Side-chain replacements in a nanobody designed against cytochrome c oxidase subunit 5A

The target was mouse cytochrome c oxidase subunit 5A, part of the terminal enzyme of the mitochondrial respiratory chain. The site comprised helices and adjoining loops, where acidic side chains lay beside nonpolar and aromatic ones. All structures and binding effects were computed rather than measured. Residues are numbered sequentially along each chain, not by an antibody scheme.

Target sequence: SHGSHETDEEFDARWVTYFNKPDIDAWELRKGMNTLVGYDLVPEPKIIDAALRACRRLNDFASAVRILEVVKDKAGPHKEIYPYVIQELRPTLNELGISTPEELGLDKV

Starting nanobody: QLQLVESGGGLVQAGGSMRLSCAASRNIRIFSMGWHRQAPGKQRELVAKIIRGRTIYADSVKGRFTISRDNTKNTVYLQMNSLKVEDTAVYYCAALRLRTLKEYWGQGTQVTVSS

Folding the sequences together gives this model.
């Protein structure tokens, strides 16, 4: 049975490959995100990076904001996790022109 | 599956310095690492955390303590300067697995600050 088990590294690589598909469509993006959210884990920044890039290719900013909110929710009481993830993703967020949920809330001042 | 072993504790005079080490049994890159302490009759409290280069300190130690990590040695350090009698406690190394949020704890090392 251990031959069917996926390592963390294999899991991460599979999901990075999934979202990095150049011609990923809206259905595949939503399906992948819904499946990823269903796991009892905090997705690694590299998976989120690939998903954000897929969101950009499809001009789906709502999905980009949603995935960041999911990370915040999944961190639960561990308040250091979300800021760390944002720090890891900052170059990507800047490159892709994606605002965090917090930055969007501050835009209305 | 992660084991943490603290070392470097002992007796030190107030105003002195001491460095604690926490050796991990495997790669610590994927963990948030930290130090907590428990003084006699008190609840365990956060001292410092480090995740990559981002650090967080309790107000009571800010400016006096520095947490650092060496990923190549799988070791986390707590440099404690300007020690006070109030810093006397058992210091525990802790790790949080970022993916699963599972916590791991060391056995603790005693730090005693004498006046």
């Amino acid at each position: 049975s251990h031959g069917s088990h996926e390592t963390d590294e294999e899991f991460d690589a599979r999901w990075v490959t999934y979202f990095n598909k150049p011609d990923i469509d809206a259905w595949e993006l939503r399906k992948g995100m819904n499946t990823l959210v269903g796991y009892d884990l905090v997705p690694e920044p590299k998976i989120i990076d690939a998903a954000l890039r897929a969101c950009r290719r499809l001009n789906d900013f709502a999905s980009a904001v949603r995935i960041l909110e999911v990370v915040k929710d999944k961190a639960g009481p561990h308040k250091e996790i979300y800021p760390y993830v944002i720090q890891e993703l900052r170059p990507t967020l800047n490159e892709l022109g994606i605002s965090t949920p917090e930055e969007l809330g501050l835009d209305k001042v | 599956q992660l084991q943490l072993v603290e070392s470097g504790g002992g007796l030190v005079q107030a105003g002195g310095s001491m460095r604690l080490s926490c050796a991990a049994s495997r790669n610590i890159r994927i963990f948030s690492m930290g130090w907590h302490r428990q003084a006699p009759g008190k609840q365990r409290e956060l001292v410092a955390k480090i995740i990559r280069g981002r650090t967080i300190y309790a107000d009571s130690v800010k400016g006096r303590f520095t947490i650092s990590r060496d990923n190549t040695k799988n070791t986390v350090y707590l440099q404690m300067n300007s020690l006070k009698v109030e810093d006397t406690a058992v210091y525990y190394c802790a790790a949080l697995r970022l993916r699963t949020l599972k916590e791991y704890w060391g056995q603790g090392t005693q730090v005693t600050v004498s006046s």

In the starting design, the binder's second hypervariable loop (CDR2) lay against target Glu80, Pro83 and Tyr84, while CDR3 reached from target Asp8 and Asp12 across Val42 to His78 and Ile81. Each variant was compared with the working design, the best obtained up to that point.

For Arg52Val + Thr55Pro + Arg97Ile + Leu98Tyr, the model expected binding to rise. In CDR3, Leu98 had touched target Ile81 and Tyr84; the larger tyrosine also reached Val85 and the Val42–Pro45 stretch, hydrogen-bonding to the Pro43 backbone. Binder Val52 still met target Tyr84 without arginine's hydrogen bond, Ile97 gave up a salt bridge to target Asp8, and Pro55 made no lasting contact. The pose shifted, bringing binder Arg29 to target Glu44 and Tyr84. The tyrosine plausibly contributed most, although it was not tested alone. All four replacements were carried forward.

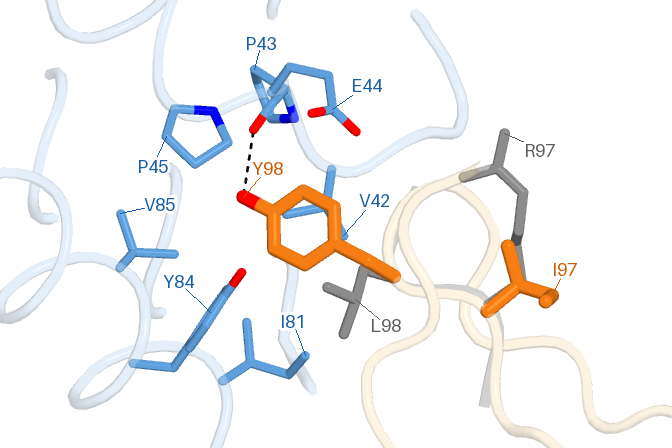
Leu98Tyr and Arg97Ile with target Val42–Pro45, Ile81 and Tyr84, showing old side chains in gray, new ones in orange and target residues in blue. Dashes in these pictures mark polar contacts in a single prediction; a bond that most other predictions lack is treated as absent in the text.

The predicted outcome of Leu101His was a loss of binding. This CDR3 leucine had nestled among target Val42, Ala75, His78 and Ile81. Histidine kept only the Val42 packing and formed backbone hydrogen bonds with target Lys74 and His78, which apparently did not repay placing a polar ring there.

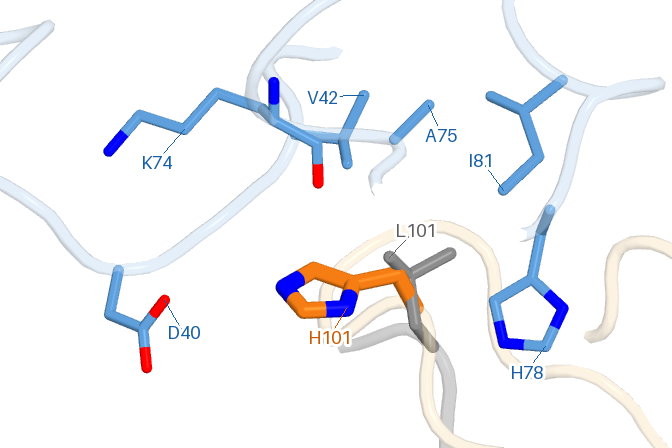
Leu101His with target Val42, Lys74, Ala75, His78 and Ile81.

Modelled binding, given Leu101Gly, stayed about level. Glycine surrendered the leucine's packing but made a backbone hydrogen bond with target His78, while binder Leu96 gained contact with target Ile81. These adjustments may have offset the missing side chain. The working design kept leucine.

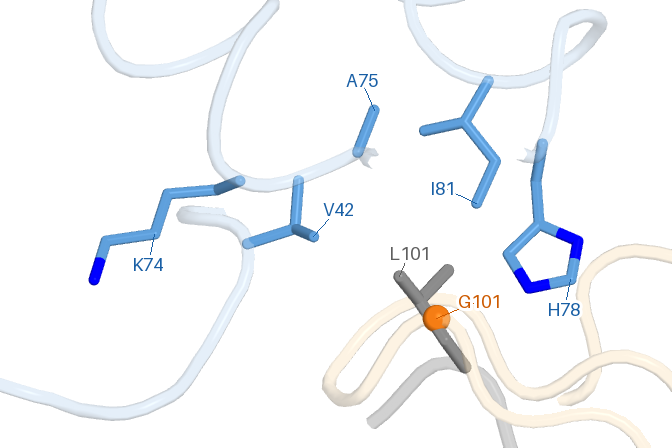
Leu101Gly with target Val42, Ala75, His78 and Ile81.

For Arg29Gly + Val52Arg + Pro55Thr + Tyr98Leu, the model indicated that binding probably fell. The pose shifted, Leu98 touched only target Ile81, and binder Phe31, in CDR1, left target Glu80, Ile81 and Tyr84. Binder Arg52 took over Arg29's bonds to target Glu44 and Tyr84. Reduced aromatic packing was a possible cause, and the variant was set aside.

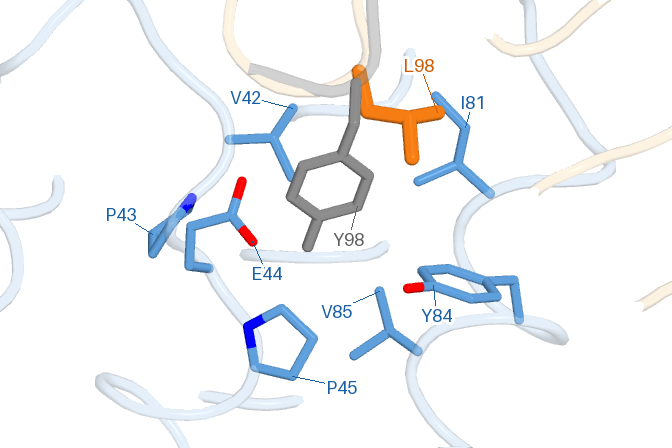
Tyr98Leu with target Val42–Pro45, Ile81, Tyr84 and Val85.

The computed outcome of Phe31Trp + Leu96His + Tyr98Asp + Leu101Asp was a large loss of binding, and the nanobody could not be placed reliably. The original side chains had together covered the target surface around Val42, His78, Ile81 and Tyr84. Burying charged aspartates there would likely be costly, but no single replacement could be blamed.

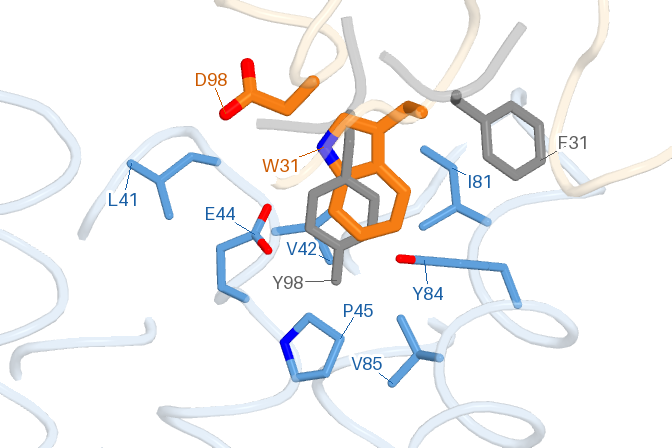
Tyr98Asp and Phe31Trp with target Val42, Glu44, Ile81 and Tyr84.

Predicted binding, given Arg29Gly + Leu101Gly, dropped sharply, leaving no dependable pose. The variant removed both the CDR1 link to target Glu44 and Tyr84 and the leucine's packing around target Ala75. Since Leu101Gly alone had been tolerated, the combination may have loosened the loops too much, though the contacts could not establish this.

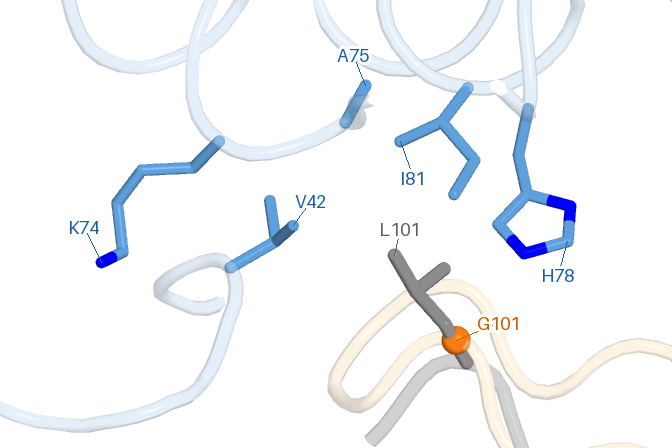
Leu101Gly with target Val42, Lys74, Ala75, His78 and Ile81.

For Phe31Leu + Tyr98His, the model expected binding to fall steeply and found no convincing complex. Both original rings had rested on target Ile81 and Tyr84. A smaller leucine and a more polar histidine presumably covered this shared patch less well, although their effects were not separable.

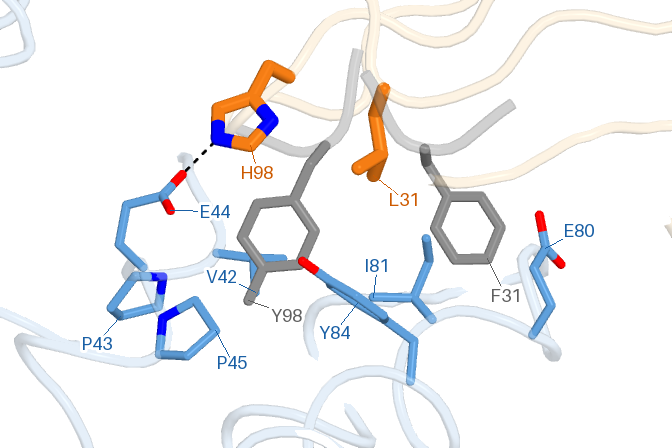
Tyr98His and Phe31Leu with target Val42–Pro45, Glu80, Ile81 and Tyr84.

The predicted outcome of Val52Met + Arg99Val was a large loss of binding, with the pose unresolved. In CDR3, Arg99 had formed salt bridges with target Asp8 and Asp12 and a backbone-to-backbone hydrogen bond with target Val42. Valine could not pair with those acids, a likely cause, although methionine might also have disturbed the contact with target Tyr84.

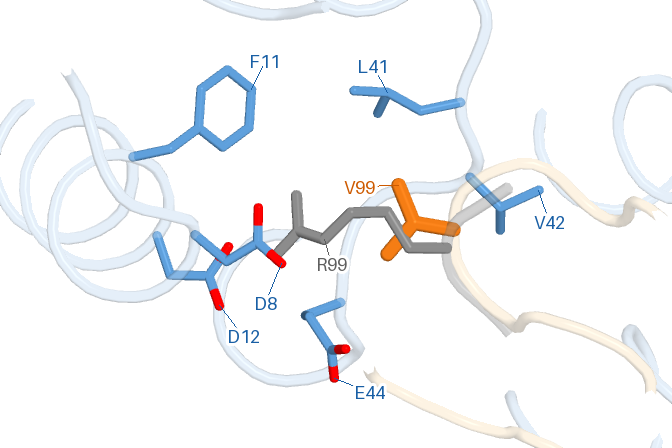
Arg99Val with target Asp8, Asp12, Val42 and Glu44.

Computed binding, given Val52Arg + Arg99Leu, dropped far, and no trustworthy pose emerged. Leucine offered bulk but no charge for target Asp8 and Asp12, and an arginine at binder position 52 apparently could not compensate from another loop.

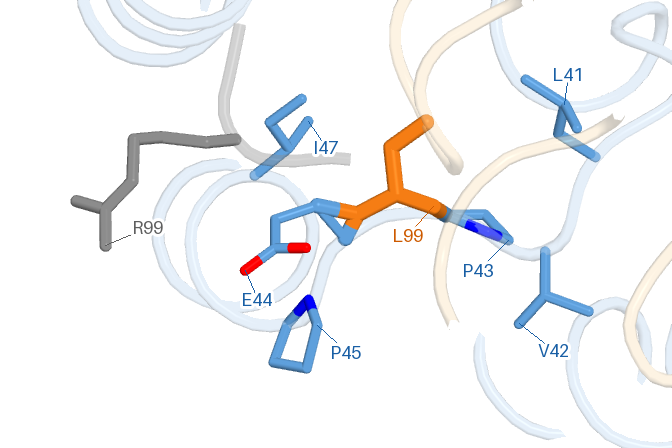
Arg99Leu with target Leu41–Pro45 and Ile47, the old binder laid onto the new pose.

For Leu101Tyr, the model expected binding to hold. Tyrosine retained target Val42 and Ile81 but lost Ala75 and His78. Binder Arg99 gained target His2 and Glu44, while binder Arg29 and Tyr98 shed some contacts. These changes seemed to cancel, and the working design was unchanged.

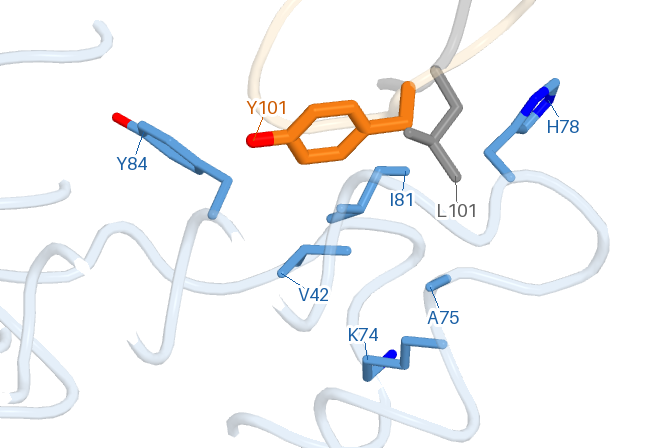
Leu101Tyr with target Val42, Ala75, His78 and Ile81.

The modelled outcome of Arg29Tyr + Arg99Tyr was a severe loss of binding, without a credible pose. The arginines had between them paired with target Asp8, Asp12 and Glu44. Tyrosine can donate a hydrogen bond, but this acidic surface probably required a positive charge.

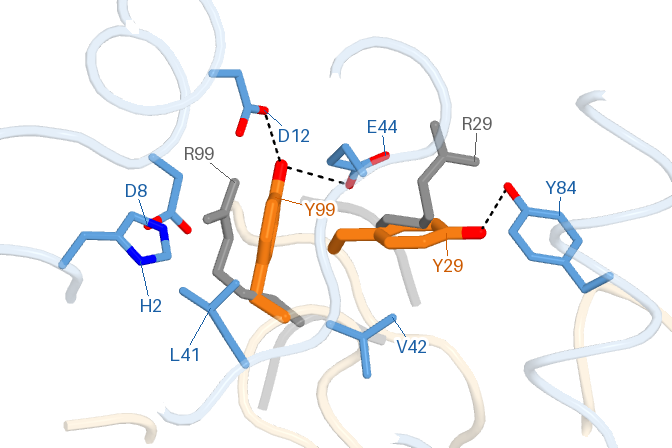
Arg99Tyr and Arg29Tyr with target Asp8, Asp12, Glu44 and Tyr84.

Predicted binding, given Arg29Trp + Val52Arg, stayed roughly level. Tryptophan exchanged Arg29's polar bonds for packing against target Glu44, Pro45 and Tyr84, and binder Arg52 met Tyr84 as valine had. Binder Arg99 picked up the Glu44 salt bridge, perhaps making the charge at position 29 dispensable. Neither replacement was kept.

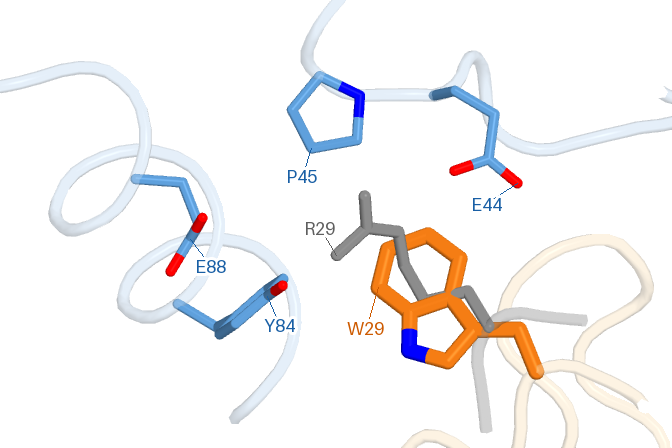
Arg29Trp with target Glu44, Pro45, Tyr84 and Glu88.

For Val52Arg + Pro55Thr + Tyr57Leu + Tyr98Leu, the model expected binding to fall greatly. Binder Leu98 held target Ile81 and Tyr84 but lost Val85 and Val42–Pro45, including the backbone hydrogen bond. Binder Arg29 disengaged as Arg52 paired with target Glu44. Binder positions 55 and 57 made no stable contact before or after, so the contacts only partly explained the size of the loss.

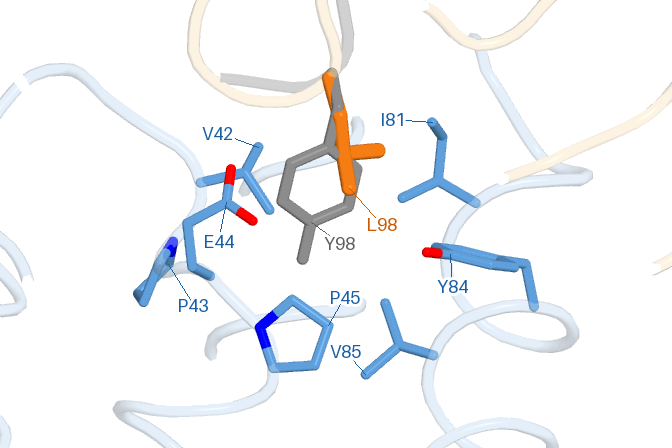
Tyr98Leu beside target Val42–Pro45, Ile81, Tyr84 and Val85.

The predicted outcome of Pro55Thr + Tyr98Leu was a loss of binding. Leucine reached target Val42, Ile81 and Tyr84, but not Pro43–Pro45 or Val85. New salt bridges, from binder Arg29 to target Glu88 and binder Arg54 to target Glu80, apparently fell short of compensating. The missing tyrosine was the likelier cause, although proline might have influenced the shape of CDR2.

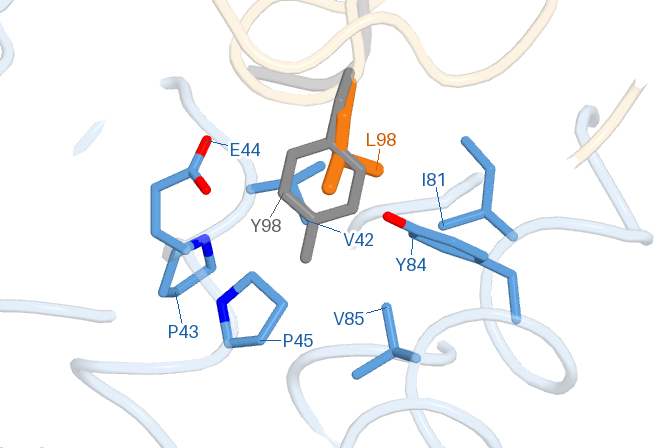
Tyr98Leu among target Val42–Pro45, Ile81, Tyr84 and Val85.

Modelled binding, given Arg29Gly, rose. Glycine abandoned the salt bridge to target Glu44 and the hydrogen bond to target Tyr84, but binder Arg99 then paired with Glu44 as well as target Asp8 and Asp12. The two arginines may have been competing for the same acid. This variant became the working design.

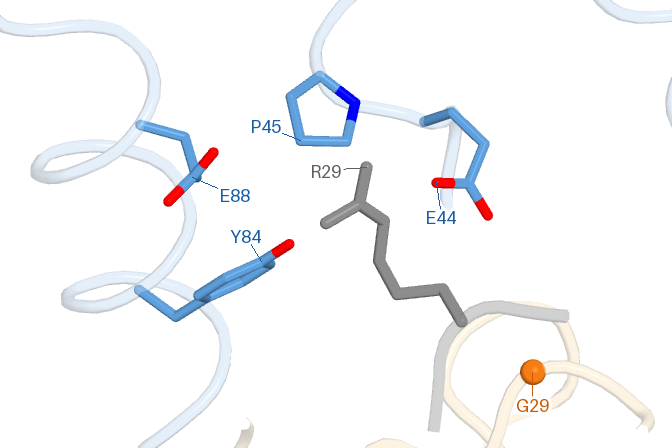
Arg29Gly with target Glu44, Pro45, Tyr84 and Glu88.

For Ile51Asn + Arg54Ser + Arg99Gln + Glu103Ser, the model expected binding to fall heavily and gave no reliable placement. Binder Ile51 had touched target Glu80, binder Glu103 had touched target His78, and Arg54 had no persistent partner. Neutral glutamine could not reproduce Arg99's salt bridges, a plausible cause that was not isolated.

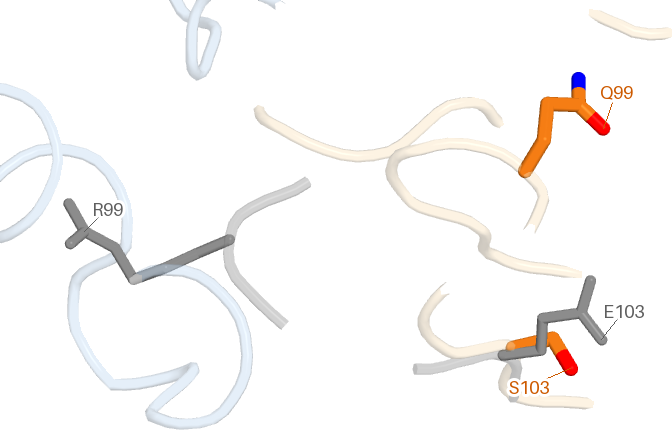
Arg99Gln and Glu103Ser, the old binder laid onto the new pose, with no target residue drawn.

The predicted outcome of Gly53Thr + Ile56Val was a slight gain in binding. Neither CDR2 position engaged the target consistently before or after, so the contacts did not explain it. Both replacements were retained.

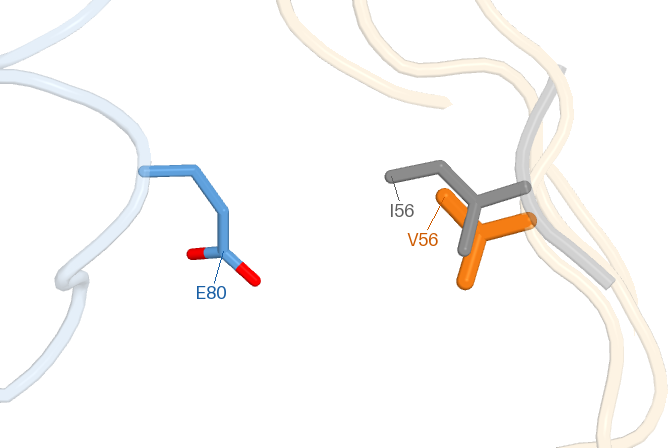
Ile56Val with target Glu80.

The best design overall carried Arg29Gly + Arg52Val + Gly53Thr + Thr55Pro + Ile56Val + Arg97Ile + Leu98Tyr. It was predicted to bind far better than the starting nanobody, through a confidently modelled interface.

Final nanobody: QLQLVESGGGLVQAGGSMRLSCAASRNIGIFSMGWHRQAPGKQRELVAKIIVTRPVYADSVKGRFTISRDNTKNTVYLQMNSLKVEDTAVYYCAALIYRTLKEYWGQGTQVTVSS

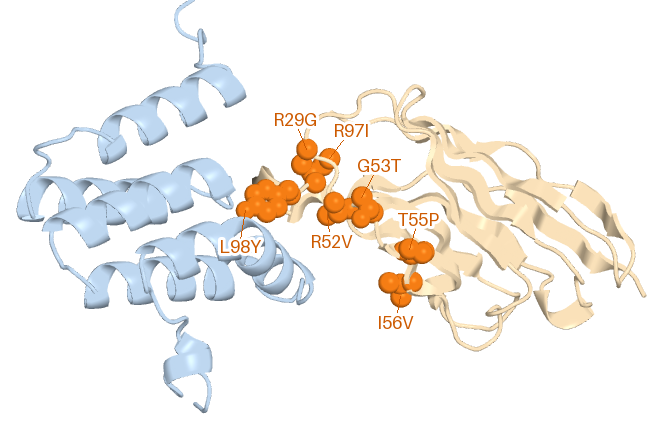
The whole final complex, with the target in pale blue, the binder in pale orange and side chains that differ from the start as orange spheres.

Taken together, the predictions favored an interface carried by binder positions 98 and 99. Tyrosine suited position 98, spanning target Ile81, Tyr84 and Val42–Pro45 while hydrogen-bonding to the backbone. Arginine suited position 99, facing target Asp8, Asp12 and Glu44. Every variant that replaced either fared worse or probably worse, although neither was changed alone. Around them, binder Phe31 and Val52 covered target Tyr84, Lys49 and Ile51 met target Glu80, and Leu96 and Glu103 lay against target His78. Binder position 101 accepted leucine, glycine or tyrosine while Arg29 was present, and position 29 did best as glycine while Leu101 remained. The predictions argued against glycine at both, against histidine at 101, against smaller or acidic side chains at 98, and against giving up the positive charge at 99.